The starting design was a 124-residue nanobody that sat against a DUF4833 domain-containing protein from Trichomonas vaginalis, making most of its contacts through CDR3.

Target sequence: MTQEKVSYELFRFTKSENKNYVVYEVVMKKDDPTKMDTVHGYWVLGQTDGSIEELNWFEKKFGYGIQIDKVEEDKITFHCVAIKYFVLICEKAGDKYQCRTEIDGVQAYISSIYIDVTTVILIKPVIHSITVTGHAVDDGREVKQVIVPNKK

Starting nanobody: QVQLVESGGGLVQAGGSLKVSCAASGRTLGELHNAWFRQAPGKEREFVSGIDTDGTTGYADSVKGRFTISRDNTKNTVSLQMDSLKPEDTAVYYCAAIDTELSSNLGFFFIDYWGQGTQVTVSS

Here is the predicted structure of the unmutated complex.
Amino acid sequence: MTQEKVSYELFRFTKSENKNYVVYEVVMKKDDPTKMDTVHGYWVLGQTDGSIEELNWFEKKFGYGIQIDKVEEDKITFHCVAIKYFVLICEKAGDKYQCRTEIDGVQAYISSIYIDVTTVILIKPVIHSITVTGHAVDDGREVKQVIVPNKK
Amino acid sequence: QVQLVESGGGLVQAGGSLKVSCAASGRTLGELHNAWFRQAPGKEREFVSGIDTDGTTGYADSVKGRFTISRDNTKNTVSLQMDSLKPEDTAVYYCAAIDTELSSNLGFFFIDYWGQGTQVTVSS
């Protein structure tokens, strides 16, 4: 007997160049769907037909992927590959699974990440900014943080 | 600085094999993540294969099982063995190196090191 996957959408990573986006979801354990197993990201091809594709190796490692840092009974700590030191905690808040993170110095439940990027002359993407948007844990107000690339 | 030079491209019949190589100067490729991308006329550049600093490899679905990436740290080269070639594999193949330590706040998309490309043409 095959059981279906139980998962819940957490937030989306959208981009300036086209309508394709990545959905991040928490996947529940097969044997106990009240317990979180992992966080998983996948493409929705909004530019064409809305079909679903898995991230490829390069995208997982250098783009829209995530790294699981710790799995605990009631939370998963992870970070987005795209933003160094951007740590998120997936937890149950009321009836929903949400990701808590720091946005502009404020503890917030993230709602989206947006990347403003342009592919320049054949070979090099230029990242202009990444915008993280969420709602403050204390009062629900919208908070935003704009991250601009730094090179060493 | 890092310079990347591809070689080994050419014309091959469908079903054939070809090996492209990328030689590096300026830095040791084993200190960098390495990748092959390709671009066909009128299409966007796409990921083909990669190898990270730990030697872990990955492939695009369209080439998996037919292409093999390898790195030779003694020769400072990364190579792509392409078997069972199809006309759809016709493209300019680009070597790339990724140094995730070049940015203090972003972990991706800073491919600052690209080769000039080598043409692979697969005839039917």
């Amino acid at each position: 007997m095959t059981q279906e996957k139980v998962s819940y959408e957490l937030f989306r990573f959208t981009k300036s160049e086209n309508k394709n986006y990545v959905v991040y979801e928490v996947v529940m354990k097969k044997d106990d769907p009240t317990k979180m197993d992992t966080v998983h990201g996948y493409w929705v091809l909004g530019q064409t037909d809305g079909s679903i594709e898995e991230l490829n190796w390069f995208e997982k490692k250098f783009g829209y992927g995530i790294q699981i840092d710790k799995v605990e009974e009631d939370k998963i700590t992870f970070h987005c590959v795209a933003i160094k030191y951007f740590v998120l905690i997936c937890e149950k808040a009321g009836d929903k699974y949400q990701c808590r993170t720091e946005i502009d110095g404020v503890q917030a439940y993230i709602s989206s990440i947006y990347i403003d990027v342009t592919t320049v002359i054949l070979i090099k993407p230029v990242i202009h900014s990444i915008t993280v948007t969420g709602h403050a844990v204390d009062d629900g107000r919208e908070v935003k943080q704009v991250i601009v690339p730094n090179k060493k | 600085q890092v310079q990347l030079v591809e070689s080994g491209g050419g014309l091959v019949q469908a079903g054939g094999s070809l090996k492209v190589s990328c030689a590096a100067s300026g830095r040791t490729l084993g200190e960098l993540h390495n990748a092959w991308f390709r671009q066909a006329p009128g299409k966007e550049r796409e990921f083909v294969s990669g190898i990270d600093t730990d030697g872990t490899t990955g492939y695009a679905d369209s080439v998996k099982g037919r292409f093999t990436i390898s790195r030779d740290n003694t020769k400072n080269t990364v190579s792509l063995q392409m078997d069972s070639l199809k006309p759809e594999d016709t493209a300019v193949y680009y070597c790339a190196a990724i140094d995730t330590e070049l940015s203090s706040n972003l972990g991706f998309f800073f491919i600052d090191y690209w080769g000039q490309g080598t043409q692979v043409t697969v005839s039917s």

Numbering runs sequentially along each chain, without an antibody scheme. The binder's F37, F47, H33 and D52 met a helical patch formed by target W57, F58, K61 and F62. CDR3 paired with the backbone of target A82 and K84 and laid hydrophobic side chains against target I115, I127 and P149. All structures and binding effects here were computed, and none was tested experimentally.

The first mutant combined G50R, G107V and D112V. Binder G50 had grazed target W57, G107 had bonded to the backbone of target A82, and D112 had formed salt bridges with target K124 and K151. According to the model, these replacements likely diminished binding greatly. No reliable pose emerged, leaving the cause unresolved.

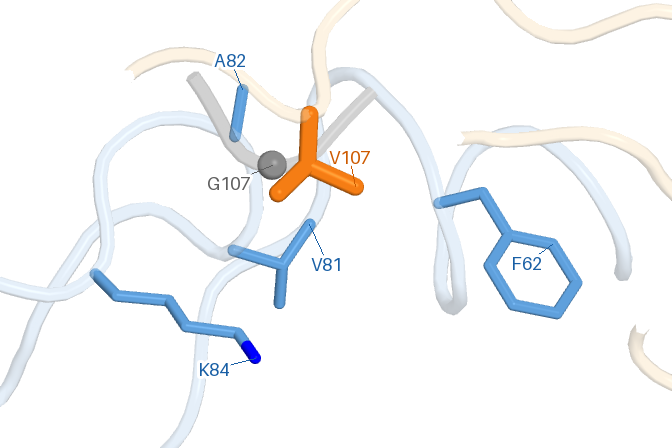
G107V near target F62, A82 and K84, with the old residue gray, the new one orange and the target's residues blue. Dashes in these pictures mark polar contacts in a single prediction; some don't hold up in repeat predictions, and the text doesn't count them.

The next mutant carried T57L, L106K and F109P. Binder L106 had rested on target I127 and P149, while T57 had brushed target W57 and F109 target F58, F62 and P125. What these changes produced was much weaker predicted binding. K106 only skimmed target P149, P109 met target F62, G63 and A82, and binder T100 and S103 lost their bonds to target K84. Lysine probably suited the hydrophobic surface poorly, and proline may have distorted the loop.

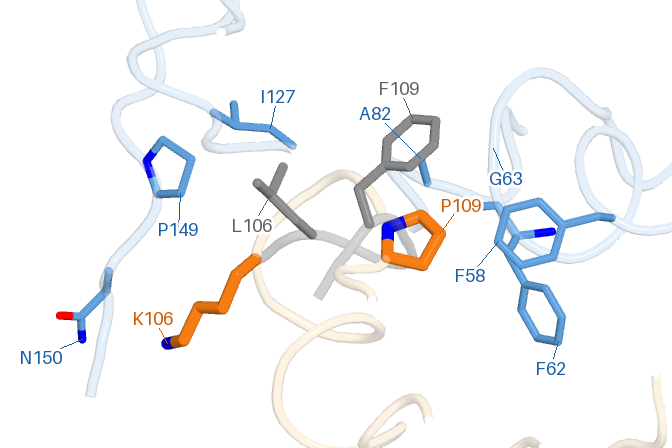
L106K and F109P near target F62, G63, I127 and P149.

T56D, T57I and F108L altered two threonines at the edge of target W57 and a phenylalanine lying on target F62, G63, A82, I115 and I127. With these introduced, predicted affinity rose. D56 hydrogen-bonded to target W57 and formed a salt bridge with target K61, a plausible source of the gain. L108 made only light contact, but binder F109 now reached target Y64, I115 and I127 and bonded to the backbone of target F62. This mutant became the parent sequence, the base for further changes.

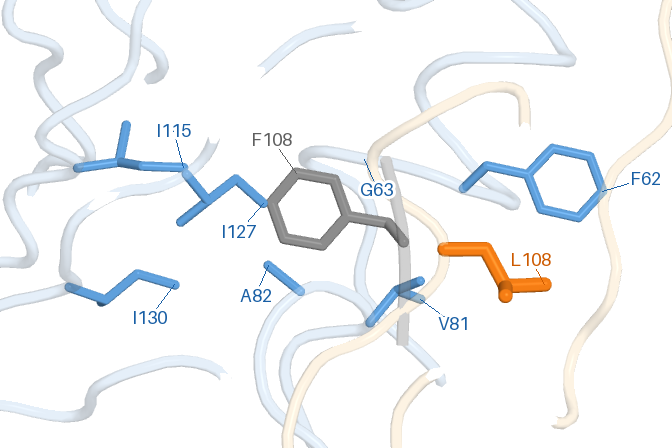
F108L near target F62, G63, A82, I115 and I127.

E101R, S104Y and N105K followed. Binder E101 had grazed target K152, S104 had bonded to target N150, and N105 had bonded to the backbone of target K84, V148 and N150. Once these were introduced, the modelled interaction weakened. R101 had no lasting contact, Y104 lay on target K151, and K105 lost the asparagine's bonds. Nearby backbone bonds also disappeared, suggesting a loosened loop.

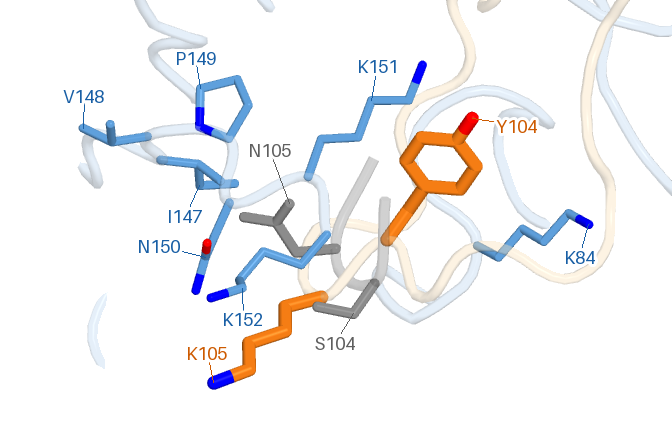
N105K and S104Y near target K84, V148, N150 and K151.

N105K was then paired with F109L, changing that same asparagine and the ring that covered target G63, Y64, I115 and I127. The pair was expected to lower affinity. K105 merely brushed target A82, and L109 sat loosely by target F58, P125 and I127. Both lysine mutants lost neighbouring hydrogen bonds, hinting that a long, positive side chain fitted poorly at binder position 105.

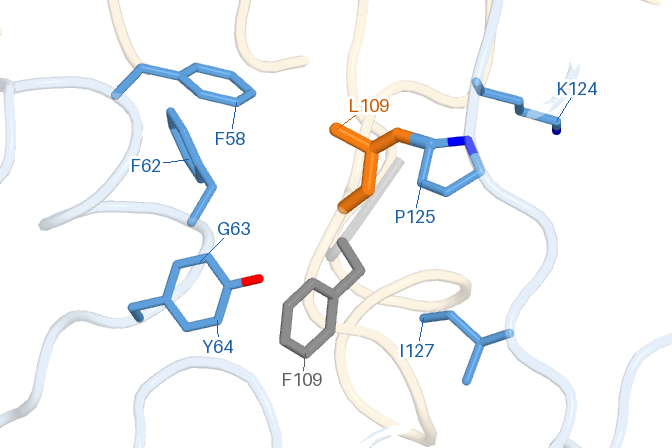
F109L near target F58, F62, Y64 and I127.

I51V, G58D and L102M changed marginal contacts, with binder I51 and G58 beside target W57 and L102 beside target N150, K151 and K152. Judging from the model, they likely diminished binding severely. The nanobody could not be placed with confidence, so contacts offered no explanation.

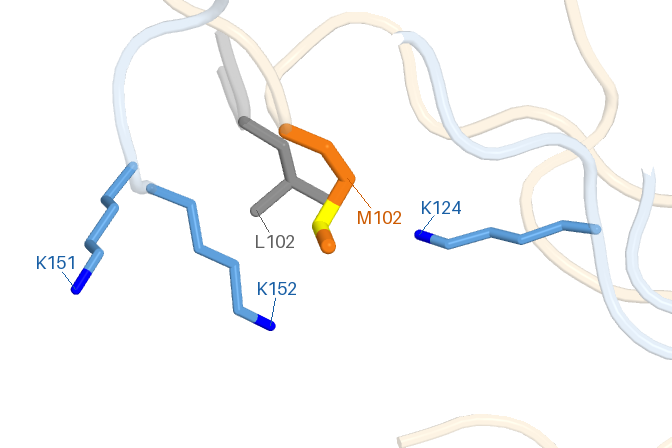
L102M near target K124, K151 and K152.

S103G, G107R and F109L replaced residues that had made backbone hydrogen bonds to target K84, A82 and F62, respectively. The computed result was tighter binding. G103 gave up its bond, but R107 and L109 kept theirs. L109 nestled against target F58, E59, G63 and Y64, and binder L106 gained target I147 and V148. The loop may have settled more snugly, though no single replacement could be credited. All three entered the parent sequence.

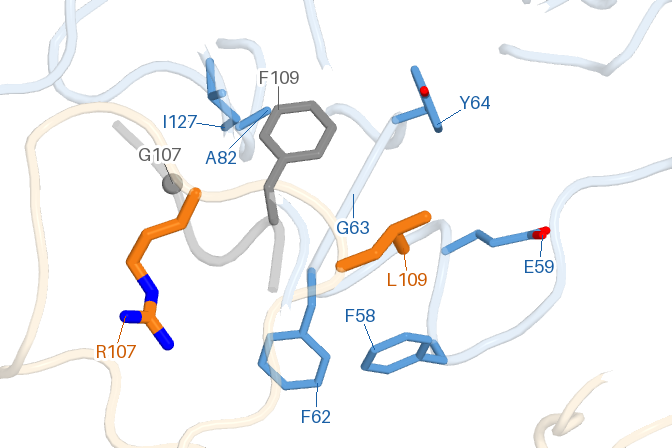
F109L and G107R near target F58, E59, F62, Y64 and A82.

G50R, R107M and I111H changed the glycine beside target W57, the backbone partner of target A82 and an isoleucine resting on target F58. With these in place, predicted affinity fell sharply, and no dependable pose was found. As G50R had accompanied this result before, arginine may have crowded the target's tryptophan.

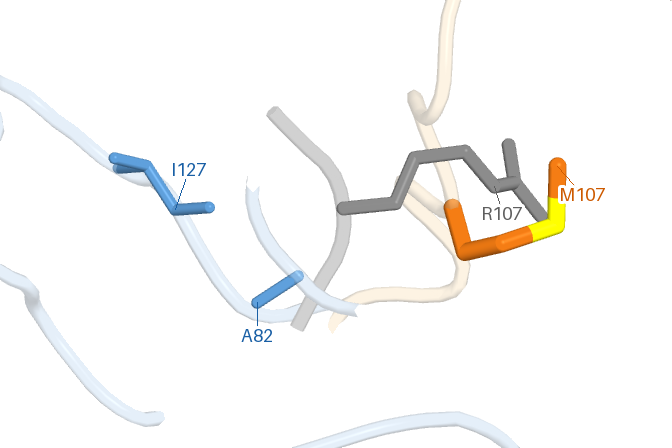
R107M near target A82 and I127, with the mutant laid onto the earlier design's pose.

Another mutant joined I57T to N105D. Binder I57 had skimmed target W57, while N105 had held the backbone of target K84, V148 and N150. Once both were introduced, the modelled interaction persisted about unaltered, and the parent sequence was retained. T57 stayed peripheral, D105 traded the hydrogen bonds for contact with target Y85, and binder L106 lost some packing. The contacts did not explain why this cost so little.

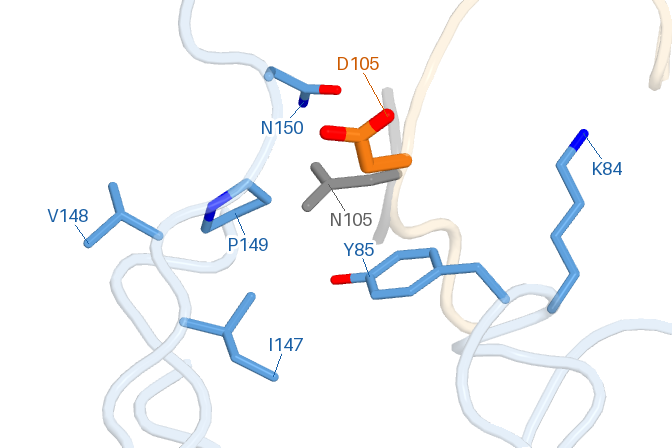
N105D near target K84, Y85, V148 and N150.

D56I, L106H and L109H replaced the partner of target K61 and two leucines, L106 among target I83, I127, I130 and I147, and L109 against the target helix. They were expected to lower affinity greatly. No trustworthy pose remained, but losing a salt bridge and putting polar rings on hydrophobic surfaces could both have contributed.

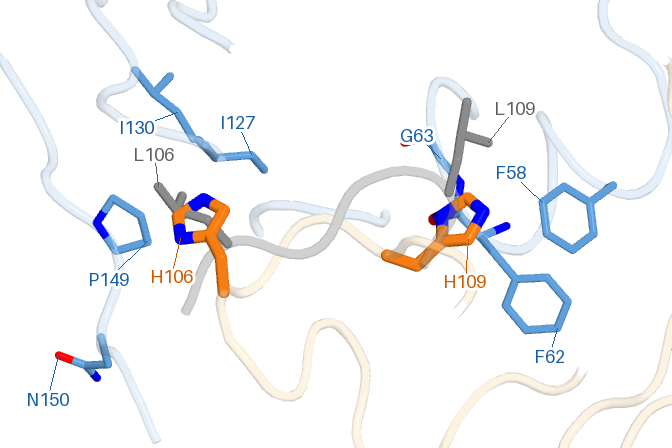
L106H and L109H near target F58, F62, I127 and I130.

G58D and L109M changed a glycine bordering target W57 and the leucine on target F58, E59, G63 and Y64. By the model's account, they likely diminished binding substantially. M109 preserved the leucine's contacts, D58 pressed on target W57, and binder L108 lost target I115. An acid against the tryptophan ring seemed the likelier problem, consistent with the earlier G58D mutant.

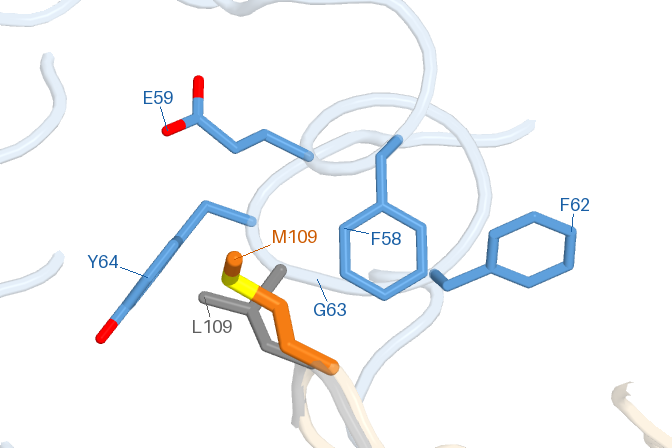
L109M near target F58, E59, G63 and Y64.

S104Y came next with L108I. Binder S104 had only grazed target P149 and N150, and L108 had contacted target G63, Y64 and I115. What the pair produced was tighter predicted binding. Y104 hydrogen-bonded to target K124, I108 added target F13, A82 and I127, and binder G103 and F110 gained contacts with target N150 and I127, respectively. Isoleucine's branching may have fitted this hydrophobic hollow better, though its effect was not separated from the tyrosine's. Both joined the parent sequence.

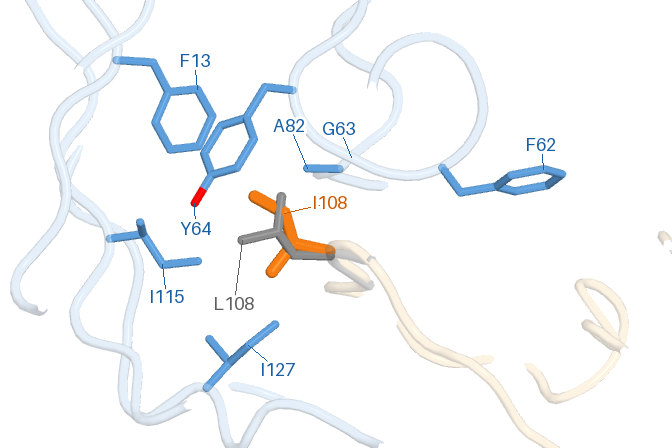
L108I near target F13, Y64, A82, I115 and I127.

I108F, L109Y and I111L altered the isoleucine in that hollow and two residues touching target F58. With these introduced, computed affinity fell steeply. F108 reached target V117 but lost target F13 and A82, Y109 spread onto target P125 as binder F110 left it, and L111 kept target F58. The larger rings perhaps disturbed the fit despite their broad contacts.

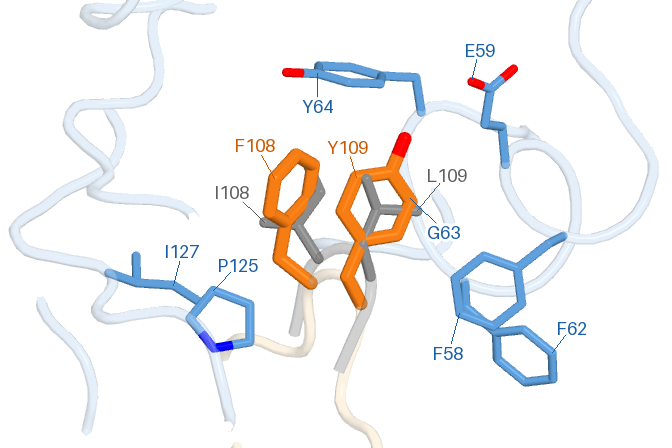
I108F and L109Y near target F58, F62, Y64, P125 and I127.

G50A, L106A and L109V changed the glycine near target W57, the leucine among the target's isoleucines and the leucine on its helix. Once they were made, the modelled interaction weakened greatly. A50 pressed on target W57, which binder D52 and D56 released. A106 retained only target I83, and V109 scarcely reached target I127. Both crowding and lost hydrophobic packing were plausible causes.

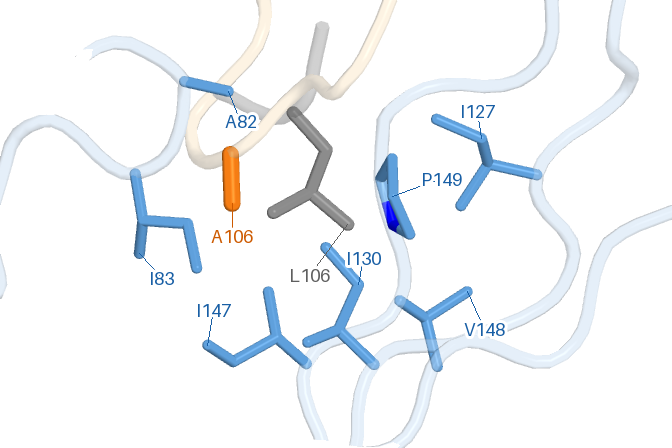
L106A near target I83, I127, I130 and I147.

G103A, L109F and F110Y were tried together. Binder G103 had bonded to target N150, L109 had lain on the target helix, and F110 on target K124, P125 and I127. The set was expected to lower affinity. A103 and F109 kept their backbone bonds, but Y110 found no stable contact and binder I108 lost target F13. The added hydroxyl, or the bulkier neighbour, may have dislodged the ring at binder position 110.

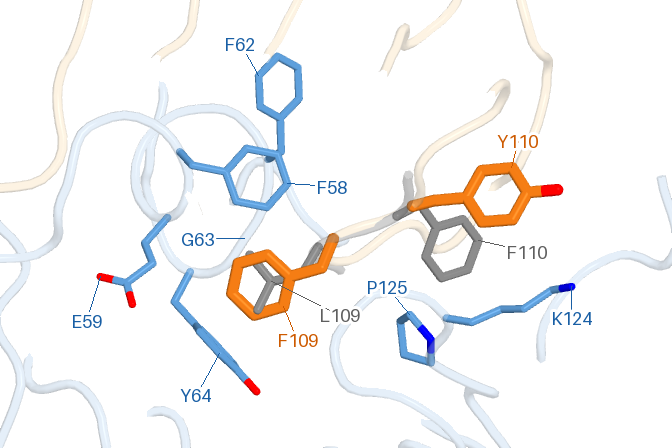
L109F and F110Y near target F58, F62, K124 and P125.

D56G, L109V and F110Q replaced the aspartate holding target W57 and K61, the leucine on target F58, E59 and G63, and the ring over target P125. In the model, they likely diminished binding considerably. G56 and Q110 made only glancing contact, V109 kept its backbone bond but packed against target F58 alone, and binder Y104 released target K124. The polar and hydrophobic losses probably added up.

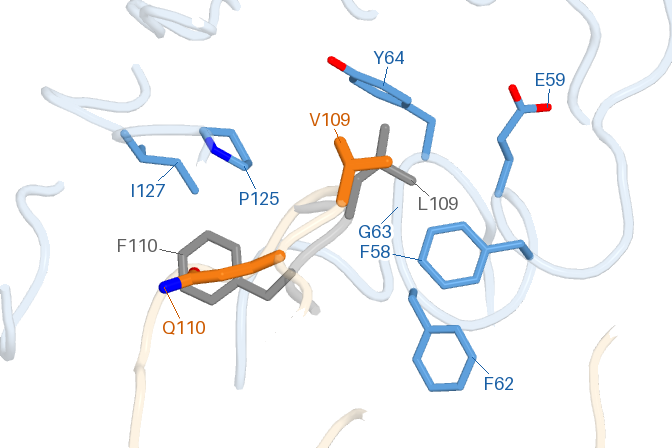
L109V and F110Q near target F58, F62, P125 and I127.

G50D, L102R and L106A changed the glycine beside target W57, a leucine without a steady partner, and the leucine in the target's isoleucine cluster. They produced far weaker predicted binding, with no credible pose. Earlier mutants made binder positions 50 and 106 the likelier causes.

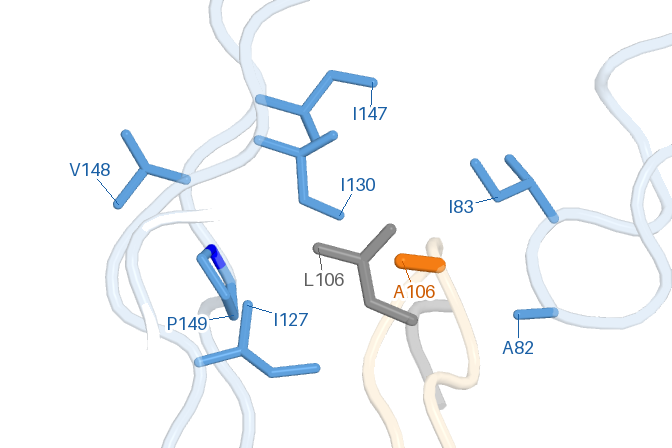
L106A near target I83, I127, I147 and P149.

N105Q, I108Y and F110V altered the asparagine bonded to target K84, V148 and N150, the isoleucine reaching target F13, and the ring on target P125 and I127. With these introduced, predicted affinity fell markedly. Q105 kept only its backbone bond to target K84, Y108 bonded to target Y64 but lost target F13 and A82, and V110 lost steady contact. The new hydrogen bond apparently could not offset these losses.

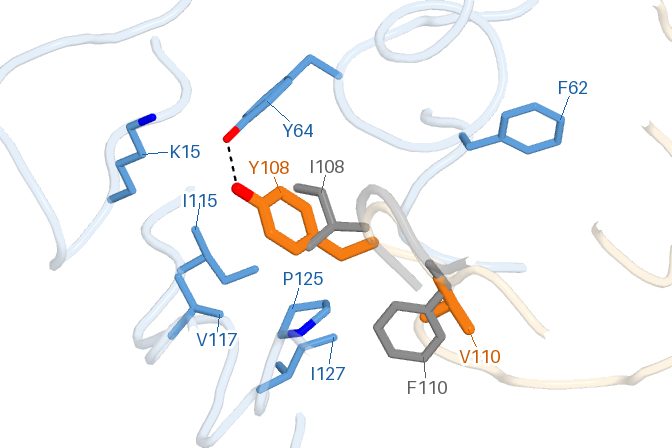
I108Y and F110V near target Y64, I115, P125 and I127.

The best design overall was the parent sequence established by S104Y and L108I. It differed from the start by T56D, T57I, S103G, S104Y, G107R, F108I and F109L, and was predicted to bind far better, with a confidently modelled interface.

Final nanobody: QVQLVESGGGLVQAGGSLKVSCAASGRTLGELHNAWFRQAPGKEREFVSGIDTDGDIGYADSVKGRFTISRDNTKNTVSLQMDSLKPEDTAVYYCAAIDTELGYNLRILFIDYWGQGTQVTVSS

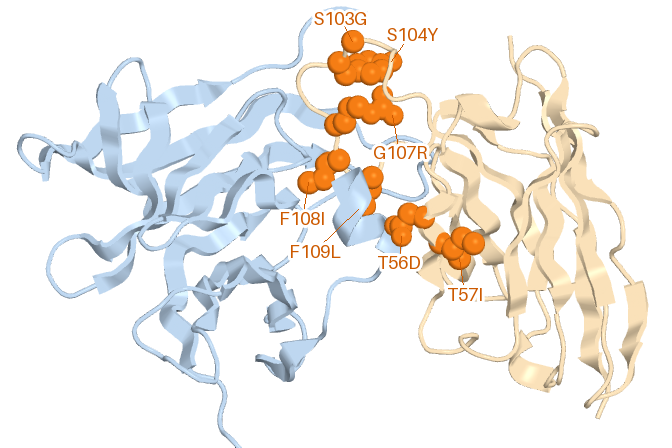
The whole final complex, with the target pale blue, the binder pale orange and side chains that differ from the start as orange spheres.

For this target, the predictions favored a hydrophobic CDR3 core held by backbone bonds to target F62, A82 and K84. Binder L106 filled the cluster around target I83, I130 and I147, I108 reached target F13 and I115, L109 lay along the target helix, and F110 covered target P125 and I127. Around this core, they favored binder aspartates at 52 and 56 facing target K61, Y104 and D112 facing target K124, and nonpolar F37, F47 and I111 against target F58. Binder position 105 suited asparagine, with aspartate tolerated.

Because replacements came in groups, the cautions are inferences. The predictions disfavored replacing the binder's glycines at 50 and 58 beside target W57, lengthening residue 105, putting small or polar residues at 106, swapping the aliphatic residues at 108 and 109 for aromatic rings, and giving up the phenylalanine at 110.